# Interface edits in a minibinder against a Bet v I/Major latex protein domain

The target was a Bet v I/Major latex protein domain-containing protein from fabids.

Target sequence: MAQIAKIDAQAEIKSSPDKFHGFFKNNITSFPQMFPQIFKSVEVVGGGALRAGAVFSCKYDLGEGPVTAKIKIPAVDDENTSINFVVLEGDVLKLYKTFKAKLEISKAGNGGSTVKWTLEVEKANANAPEPKLYADHAIKVSKGIDAYLGRA

Starting binder sequence: MSEREREEVRRALREDRELLQFFQESADAHEAIVRRNGDTSEQAREMAEYFEDAMAEVRARIRALEALQ

In silico complex, binder last:
Amino acid sequence: MAQIAKIDAQAEIKSSPDKFHGFFKNNITSFPQMFPQIFKSVEVVGGGALRAGAVFSCKYDLGEGPVTAKIKIPAVDDENTSINFVVLEGDVLKLYKTFKAKLEISKAGNGGSTVKWTLEVEKANANAPEPKLYADHAIKVSKGIDAYLGRA
Amino acid sequence: MSEREREEVRRALREDRELLQFFQESADAHEAIVRRNGDTSEQAREMAEYFEDAMAEVRARIRALEALQ
């Protein structure tokens, strides 16, 4: 029996949804410079921005040593400012048979925005943890992007 | 201030202290890479400034939260 776990995490940011969404999809290859503690390399297959059908590879470290993954982008929604992610390959799939993520940015009432990360995994066994480590780091990266954009 | 509001402040402080450590570790890692490679580019300088600005903002938020305790 598959064990599906779905968790989300949110943060308030100052950047508009369009600005944050555009930065993320166009600048993922800059993440090793912006977040060198986490991202060791990021390469988009064929180059360019993240778009529907894009695939990127990364080497990253969430505090447990460096690992790699290859990720497909099933959808990029410019009107609703979202990006979907599906892990195709990677060490993380030792814990999870499937690993999906969604980034959504929506306007908040006071001119800022809310960043929401939703992670959906199928645990490979009952002992696999919920992917809190990934959600926590996604939020830190999001706050880092917002800080960078606030300088411009 | 209600107990829920006090708990919210404590949680926000834990999160911001972790975020500050995250930015500090990222800044240290970036500086080490720059030094190892001998990188004197404007981009390296601008990234160092980014880390300093990000940490300053989090420190200010931590100070404000500590004043509520």
């Amino acid at each position: 029996m598959a064990q599906i776990a779905k968790i989300d995490a949110q943060a308030e940011i100052k950047s508009s949804p369009d600005k944050f969404h555009g930065f993320f999809k166009n600048n993922i290859t800059s993440f090793p410079q912006m977040f060198p503690q986490i991202f060791k390399s990021v390469e988009v297959v064929g180059g360019g921005a993240l778009r529907a059908g894009a695939v990127f590879s990364c080497k990253y470290d969430l505090g447990e040593g460096p690992v790699t993954a290859k990720i497909k982008i099933p959808a990029v929604d410019d009107e609703n400012t979202s990006i979907n992610f599906v892990v195709l390959e990677g060490d993380v799939l030792k814990l999870y048979k499937t690993f999906k993520a969604k980034l959504e940015i929506s306007k908040a009432g006071n001119g800022g925005s809310t960043v929401k990360w939703t992670l959906e995994v199928e645990k490979a066994n009952a002992n696999a943890p919920e992917p809190k480590l990934y959600a926590d780091h996604a939020i830190k990266v999001s706050k880092g992007i917002d800080a960078y954009l606030g300088r411009a | 201030m209600s107990e829920r509001e006090r708990e919210e402040v404590r949680r926000a402080l834990r999160e911001d202290r972790e975020l500050l450590q995250f930015f500090q570790e990222s800044a240290d890692a970036h500086e080490a890479i720059v030094r190892r490679n001998g990188d004197t580019s404007e981009q390296a300088r601008e990234m160092a400034e980014y880390f300093e600005d990000a940490m300053a903002e989090v420190r200010a938020r931590i100070r404000a939260l500590e004043a509520l305790q």

All structures and outcomes described here were computed, and none rests on a measurement of binding.

## The two binder helices and their charged side chains

The first trial combined L19R and A54V. On binder helix 1, Leu19 had packed against target Lys140 and Lys143, while Ala54 on helix 2 had grazed target Ala147. The predicted effect was strongly negative, and the starting sequence remained the working design. The variant could not be placed reliably on the target. An arginine facing two lysines may have been repelled, although the bulkier valine could also have contributed.

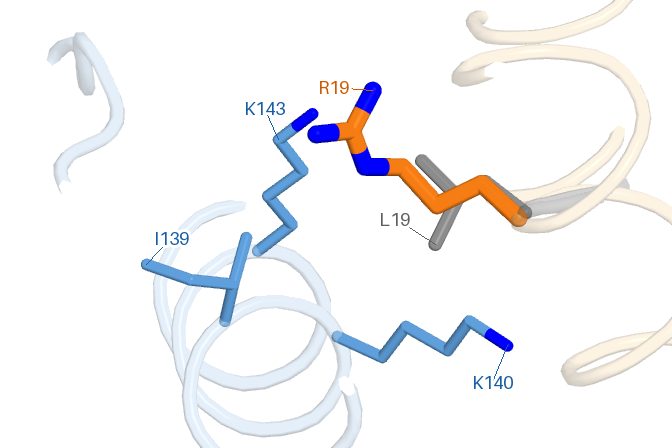
L19R near target Ile139, Lys140 and Lys143, overlaid on the earlier design's pose, with the old side chain gray, the new one orange and target residues blue. Here and below, any dashes link polar atoms that lie close in one sampled model; some don't hold up in repeat predictions, and the text doesn't count them.

Trial 2 paired E18S with Y50F. Binder Glu18 had made no stable contact, whereas Tyr50 had hydrogen-bonded to the backbone of target Gly144 and lain against Gly144, Ala147, Tyr148 and Arg151. The variant ranked about the same and was not adopted. Ser18 brushed target Lys140, and Phe50 kept the tyrosine's partners except Gly144. The salt bridges from binder Glu49 and Asp53 to target Arg151 also disappeared. Ring packing may therefore have mattered more than these polar links.

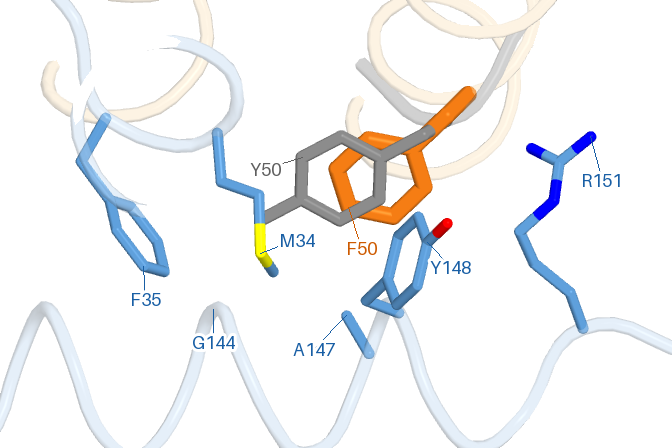
Y50F among target Met34, Phe35, Gly144, Ala147, Tyr148 and Arg151.

In trial 3, E25K and E49I replaced two binder glutamates: Glu25 had rested on target Gln37, and Glu49 had formed a salt bridge with target Arg151. The pair was predicted to weaken binding. Both new residues barely reached those partners, so lost packing, lost charge pairing or both may have been responsible.

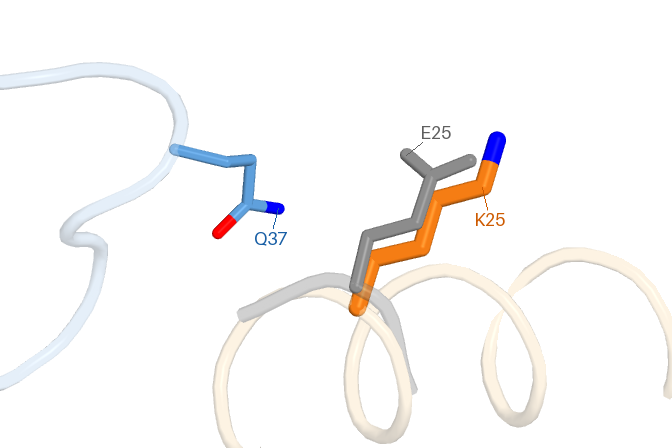
E25K beside target Gln37.

Trial 4 introduced E46P and E57D into helix 2, where Glu46 had skimmed target Arg151 and Glu57 had formed a salt bridge with target Lys14. This variant ranked far worse. Neither new residue held a contact. Binder Tyr50 lost its hydrogen bond and gained packing on target Met34, while binder Gln43 hydrogen-bonded to target Gln33. Proline lacks the backbone hydrogen that helps hold a helix together, so distortion of helix 2 was a plausible cause.

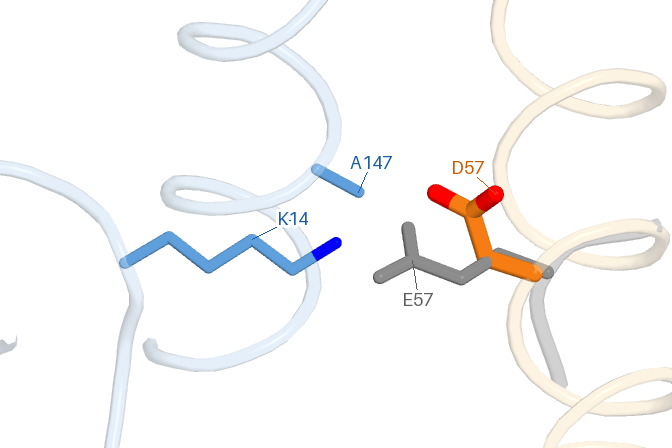
E57D with target Lys14 and Ala147.

## The binder's aromatic residues and their neighbours

F23I, E25L and E46D made up trial 5. Binder Phe23 had lain on target Gly144 and Glu25 on target Gln37, with Glu46 just reaching target Arg151. The edits were predicted to impair binding. Ile23 only grazed target Ala147, Leu25 only grazed Gln37, and Asp46 had no lasting partner. Among other shifts, binder Glu49 lost its salt bridge and binder Arg61 approached the like-charged target Lys14. Branched isoleucine may have covered the surface at Gly144 less well than a flat ring.

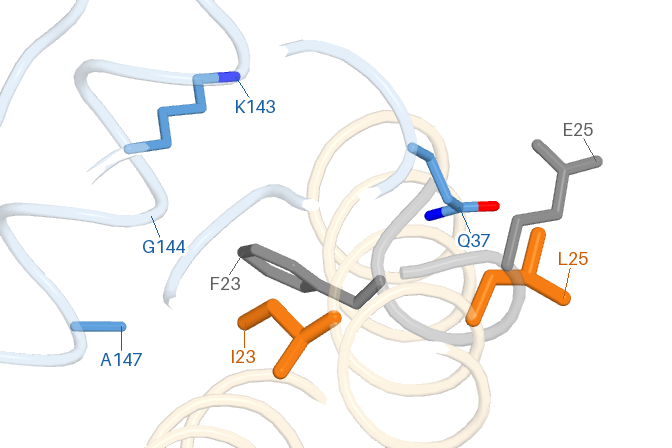
F23I and E25L with target Gln37, Lys143, Gly144 and Ala147.

Trial 6 brought together A29S, E49W and F51N. Binder Ala29 had contacted target Pro36, Glu49 had paired with target Arg151, and Phe51 had leaned on target Met34. The result was expected to be a much weaker binder, and no dependable bound arrangement emerged. Placing polar serine and asparagine against nonpolar partners may have been costly, though the tryptophan's effect could not be separated.

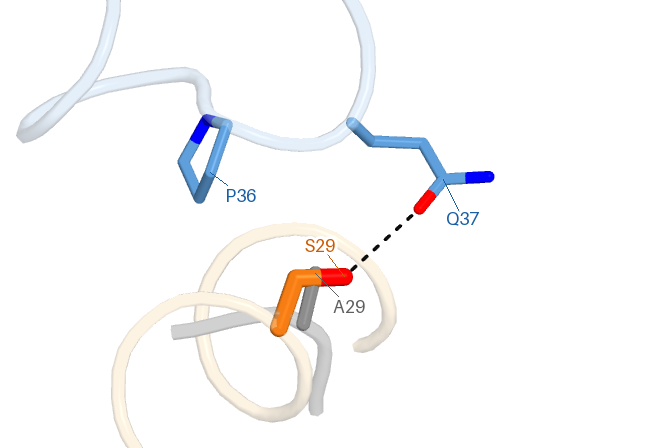
A29S next to target Pro36 and Gln37.

The edits in trial 7 were F22L, F23Y and Y50F. Binder Phe22 had packed against target Phe35, Ile38 and Lys140, while Phe23 and Tyr50 had both met target Gly144, the latter also reaching Ala147, Tyr148 and Arg151. The predicted effect was large and negative. With the binder's placement uncertain, contacts offered no explanation. Since Y50F had been tolerated in trial 2, the smaller Leu22 and the added hydroxyl of Tyr23 were the likelier causes.

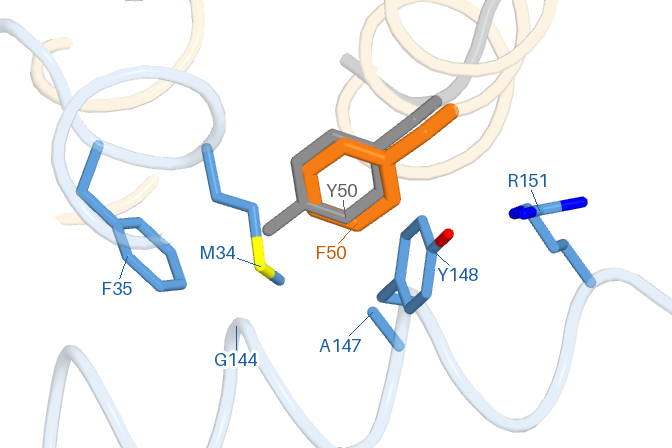
Y50F with target Met34, Phe35, Gly144, Ala147, Tyr148 and Arg151.

Trial 8 tested E25D, F51M and E57R at positions that had engaged target Gln37, Met34 and Lys14, respectively. It ranked worse than the working design. Asp25 and Met51 kept the same partners, while Arg57 exchanged the salt bridge for a hydrogen bond to the backbone of target Ala147. Binder Tyr50 lost its hydrogen bond, and binder Met47 gained packing on target Gln33. These mixed changes singled out no cause.

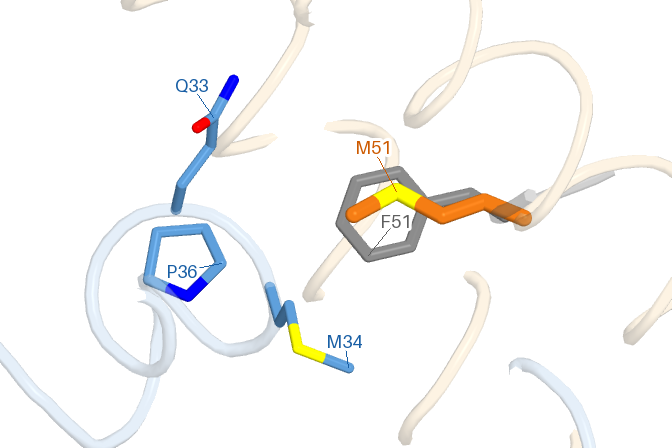
F51M near target Gln33, Met34 and Pro36.

In trial 9, F51M was paired with I33E. Binder Phe51 had rested on target Met34, and Ile33 had lightly touched target Pro36. The combination was predicted to weaken binding. Met51 retained Met34 and binder Met47 again met target Gln33, but Glu33 made no steady contact. Methionine may have been an imperfect substitute for the ring in both this trial and the previous one, although neither isolated it.

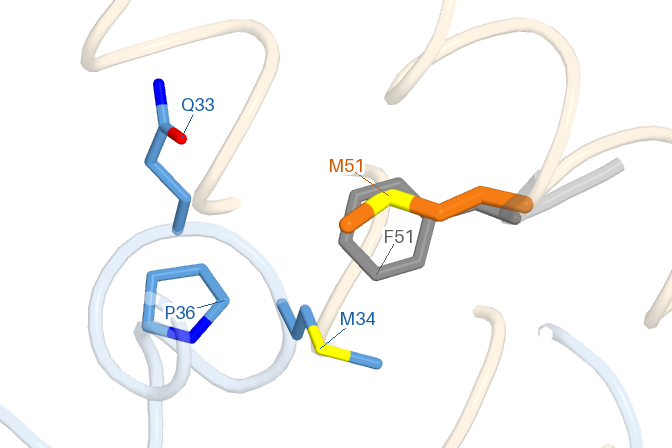
F51M facing target Gln33, Met34 and Pro36.

## The target's Phe35–Ile38 loop and adjacent helices

Trial 10 combined S26A, E46Q and E57D. Binder Ser26 had sat against target Pro36, Glu46 had brushed target Arg151, and Glu57 had paired with target Lys14. The predicted effect was positive, and all three edits entered the working design.

Ala26 lightly touched target Met34, Pro36 and Gln37, whereas Gln46 and Asp57 held no stable contacts. Binder Ala29 gained packing on target Gln37, and binder Phe23 moved from target Gly144 to Ala147. Binder Leu19 and Met47 lost their packing on target Lys143 and Met34, respectively. Alanine's preference for helices may have helped, but the contacts did not clearly explain the gain.

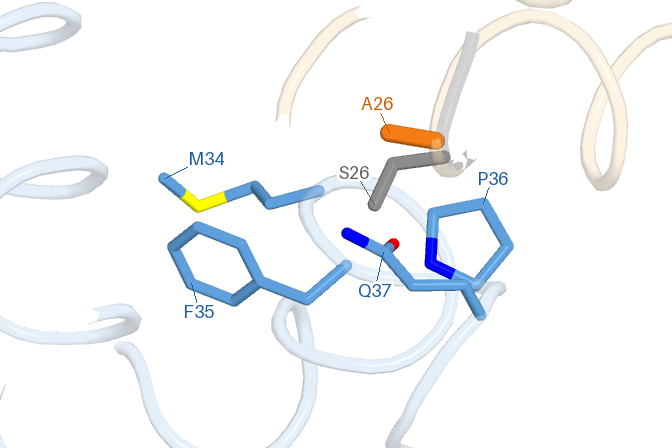
S26A beside target Met34, Phe35, Pro36 and Gln37.

E25Q, A26S and M47S were applied to this new working design in trial 11. Binder Glu25 had packed against target Gln37, Ala26 had skimmed target Met34, Pro36 and Gln37, and Met47 had just reached target Gln33 and Met34. The edits were predicted to impair binding severely, and the complex could not be modelled with confidence. Two small polar serines may have reduced both helix stability and nonpolar surface.

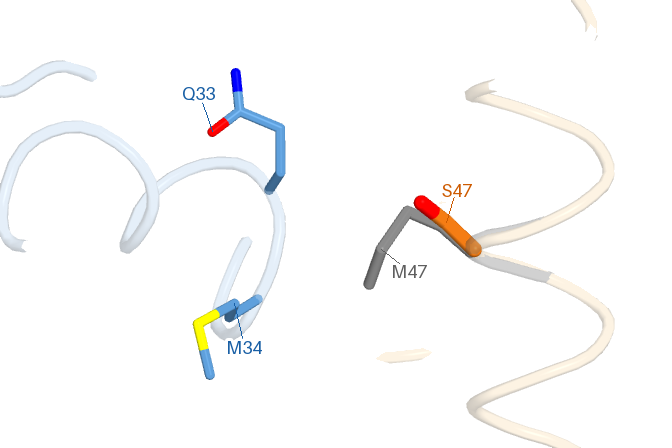
M47S near target Gln33 and Met34, with the variant superimposed on the earlier design's pose.

Trial 12 altered helix 1 through F23A, E25Q and H30Y. Phe23 had lain on target Ala147 and Glu25 on target Gln37, while His30 had grazed target Pro36. The variant ranked far worse and had no reliable placement. Removing the ring at binder position 23 could have left a gap against the target helix, but the other edits may have shared responsibility.

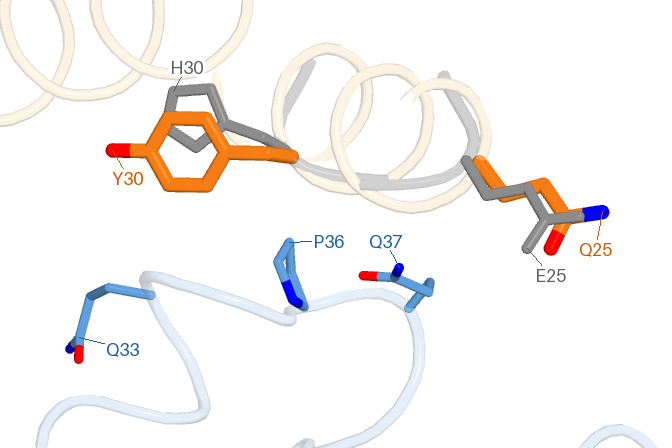
H30Y and E25Q near target Gln33, Pro36 and Gln37, overlaid on the earlier design's pose.

Trial 13 joined A26N to Y50F. Binder Ala26 had made only glancing contact with target Met34, Pro36 and Gln37, and Tyr50 in this working design had rested on target Tyr148 and Arg151. The pair was predicted to strengthen binding, and both edits were carried forward.

Asn26 packed against target Phe35, Pro36 and Gln37 and hydrogen-bonded to the Gln37 backbone, while Phe50 added target Ala147 to its partners. Binder Leu19, Phe23 and Met47 regained target Lys143, Gly144 and Met34, respectively. In exchange, binder Phe22 lost a backbone hydrogen bond to target Gln37, Phe23 left target Ala147, and Phe51 loosened from target Met34. Loops often leave backbone groups available to an amide side chain. Given the neutral result with Y50F in trial 2, Asn26 was the likelier contributor, though it was not tested alone.

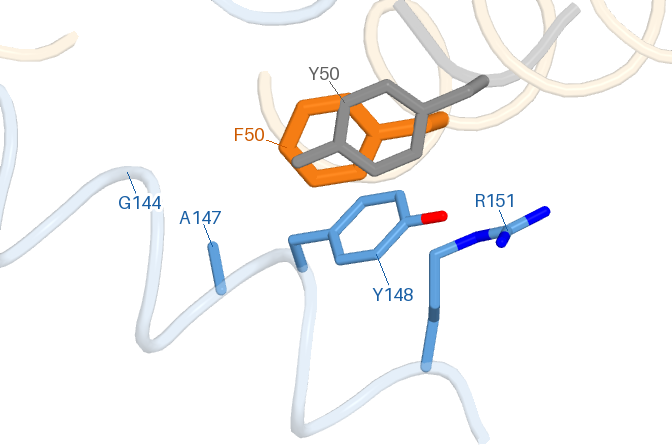
Y50F against target Gly144, Ala147, Tyr148 and Arg151.

## The surfaces around target Met34 and Gly144

In trial 14, the edits were F23H, M47A and F51M. Binder Phe23 had covered target Gly144, Met47 had leaned on target Met34, and Phe51 had brushed target Gln33, Met34 and Pro36. This design was expected to be a far weaker binder. His23 barely reached Gly144, Ala47 only grazed Gln33, and binder Asn26 lost its packing on target Gln37. Met51 settled on Pro36 and binder Gln43 engaged Gln33, but these gains apparently could not offset the loss of nonpolar contact on both binder helices.

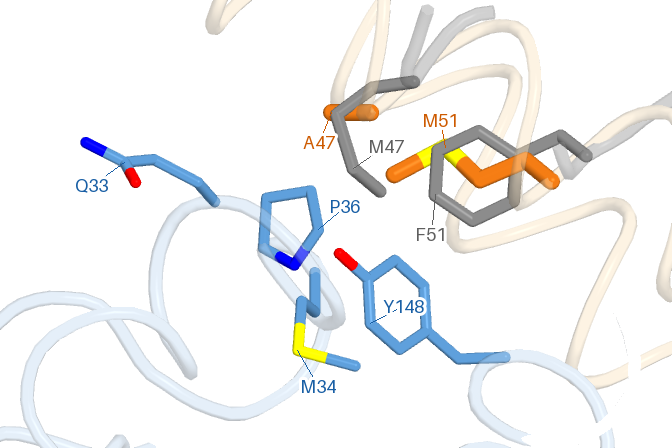
F51M and M47A with target Gln33, Met34, Pro36 and Tyr148.

Trial 15 comprised F23Y, A29G and Q46A. Binder Phe23 had lain on target Gly144 and Ala29 on target Pro36 and Gln37, with Gln46 just touching target Arg151. The predicted effect was strongly negative. Tyr23 stayed on Gly144, Gly29 only skimmed Pro36, and Ala46 had no stable partner. Binder Ile33 and Met47 gained packing on target Pro36 and Tyr148, respectively. Glycine may have loosened both helix 1 and its fit to the loop, and the tyrosine hydroxyl may have been poorly accommodated.

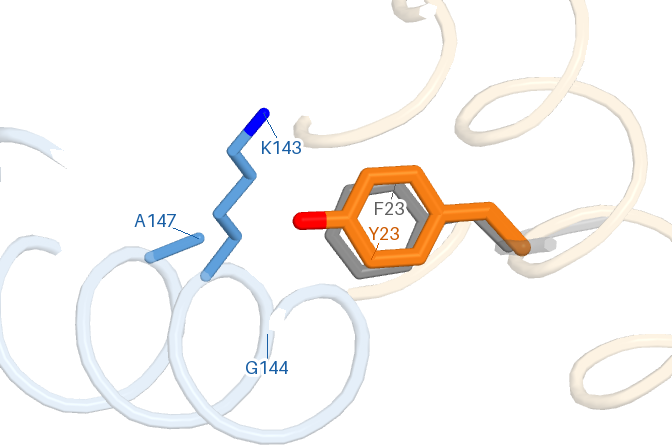
F23Y beside target Lys143, Gly144 and Ala147.

L19W and F50H followed in trial 16. Binder Leu19 had contacted target Lys143, and Phe50 had packed against target Ala147, Tyr148 and Arg151. Together the edits were predicted to weaken binding greatly, leaving no trustworthy pose to inspect. Tryptophan may have been too bulky, or histidine too polar for a site that had accepted phenylalanine and tyrosine.

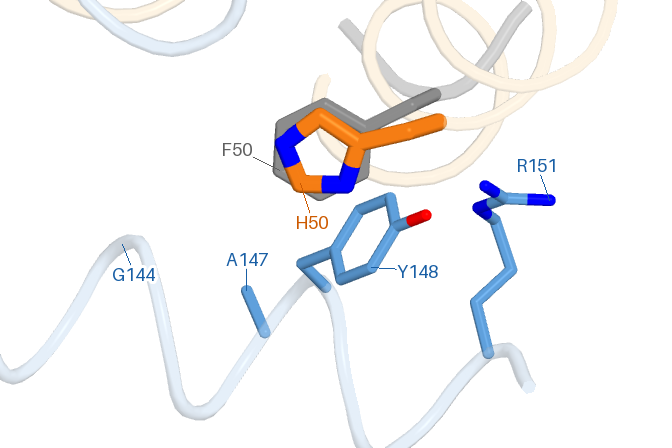
F50H with target Gly144, Ala147, Tyr148 and Arg151.

Trial 17 returned two positions to their starting residues through N26S and F50Y. Binder Asn26 had engaged target Phe35, Pro36 and Gln37, including the Gln37 backbone, and Phe50 had rested on target Ala147, Tyr148 and Arg151. The variant ranked far worse. Ser26 made only faint contacts, and binder Phe22 lost target Val141. Tyr50 recovered its hydrogen bond to target Gly144, while binder Gln43 and Phe51 gained contacts with target Gln33 and Met34, respectively. These gains apparently did not replace the asparagine's hold on the loop, although the two positions again changed together.

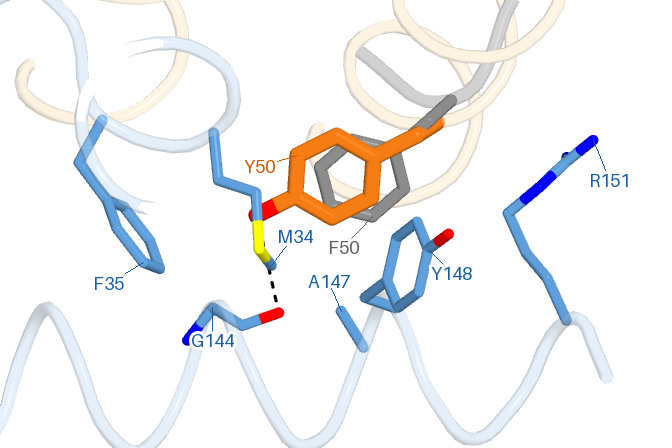
F50Y among target Met34, Phe35, Gly144, Ala147, Tyr148 and Arg151.

Trial 18 paired E25Q with M47L. Binder Glu25 had by then only grazed target Gln37, while Met47 had packed against target Met34. The predicted effect was roughly neutral, and the working design was retained. Gln25 rested on Gln37, Leu47 contacted target Gln33 and Met34, and binder Ile33 met target Pro36. Leucine probably preserved methionine's nonpolar role, but the added contacts brought no evident predicted benefit.

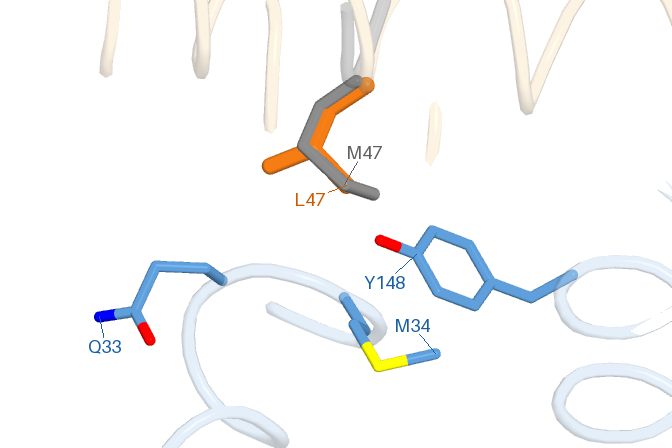
M47L near target Gln33, Met34 and Tyr148.

## The whole interface

The best design overall came from trial 13. It differed from the start by S26N, E46Q, Y50F and E57D, ranked far better than the starting design, and had a confidently predicted interface.

Final binder sequence: MSEREREEVRRALREDRELLQFFQENADAHEAIVRRNGDTSEQARQMAEFFEDAMADVRARIRALEALQ

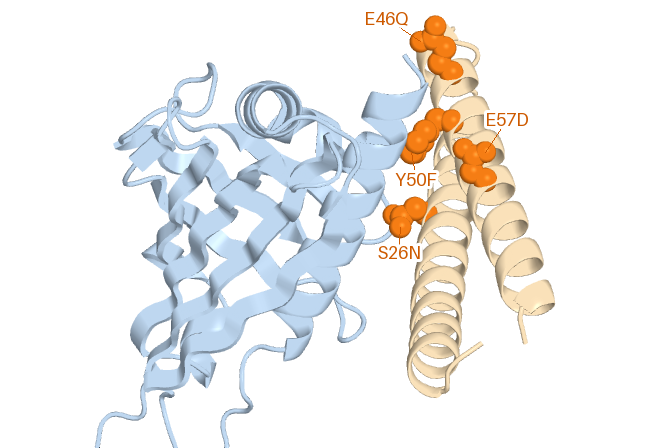
The whole final complex, with the target pale blue, the binder pale orange and side chains that differ from the start shown as orange spheres.

The predictions favored a largely nonpolar binder face spanning the target's Phe35–Ile38 loop and its Lys140–Arg151 helical stretch. Because every trial combined edits, the preferences at individual positions remained inferences. On helix 1, they pointed to Leu19 against target Lys143, Phe22 against target Phe35, Ile38, Lys140 and Val141, and the flat ring of Phe23 over target Gly144. Facing the loop, they favored the amide of Asn26, able to bond to the target Gln37 backbone, and a small Ala29 against target Pro36 and Gln37. On helix 2, they favored methionine or leucine at position 47 against target Met34, and a phenyl ring at position 50 against target Ala147, Tyr148 and Arg151. The best design did without the starting salt bridges.

The predictions disfavored combinations that put arginine or tryptophan at binder position 19, replaced Phe22, Phe23 or Phe51, cut Met47 down to alanine or serine, or placed histidine at position 50. They likewise favored keeping proline and glycine out of the contacting stretches of the binder's helices.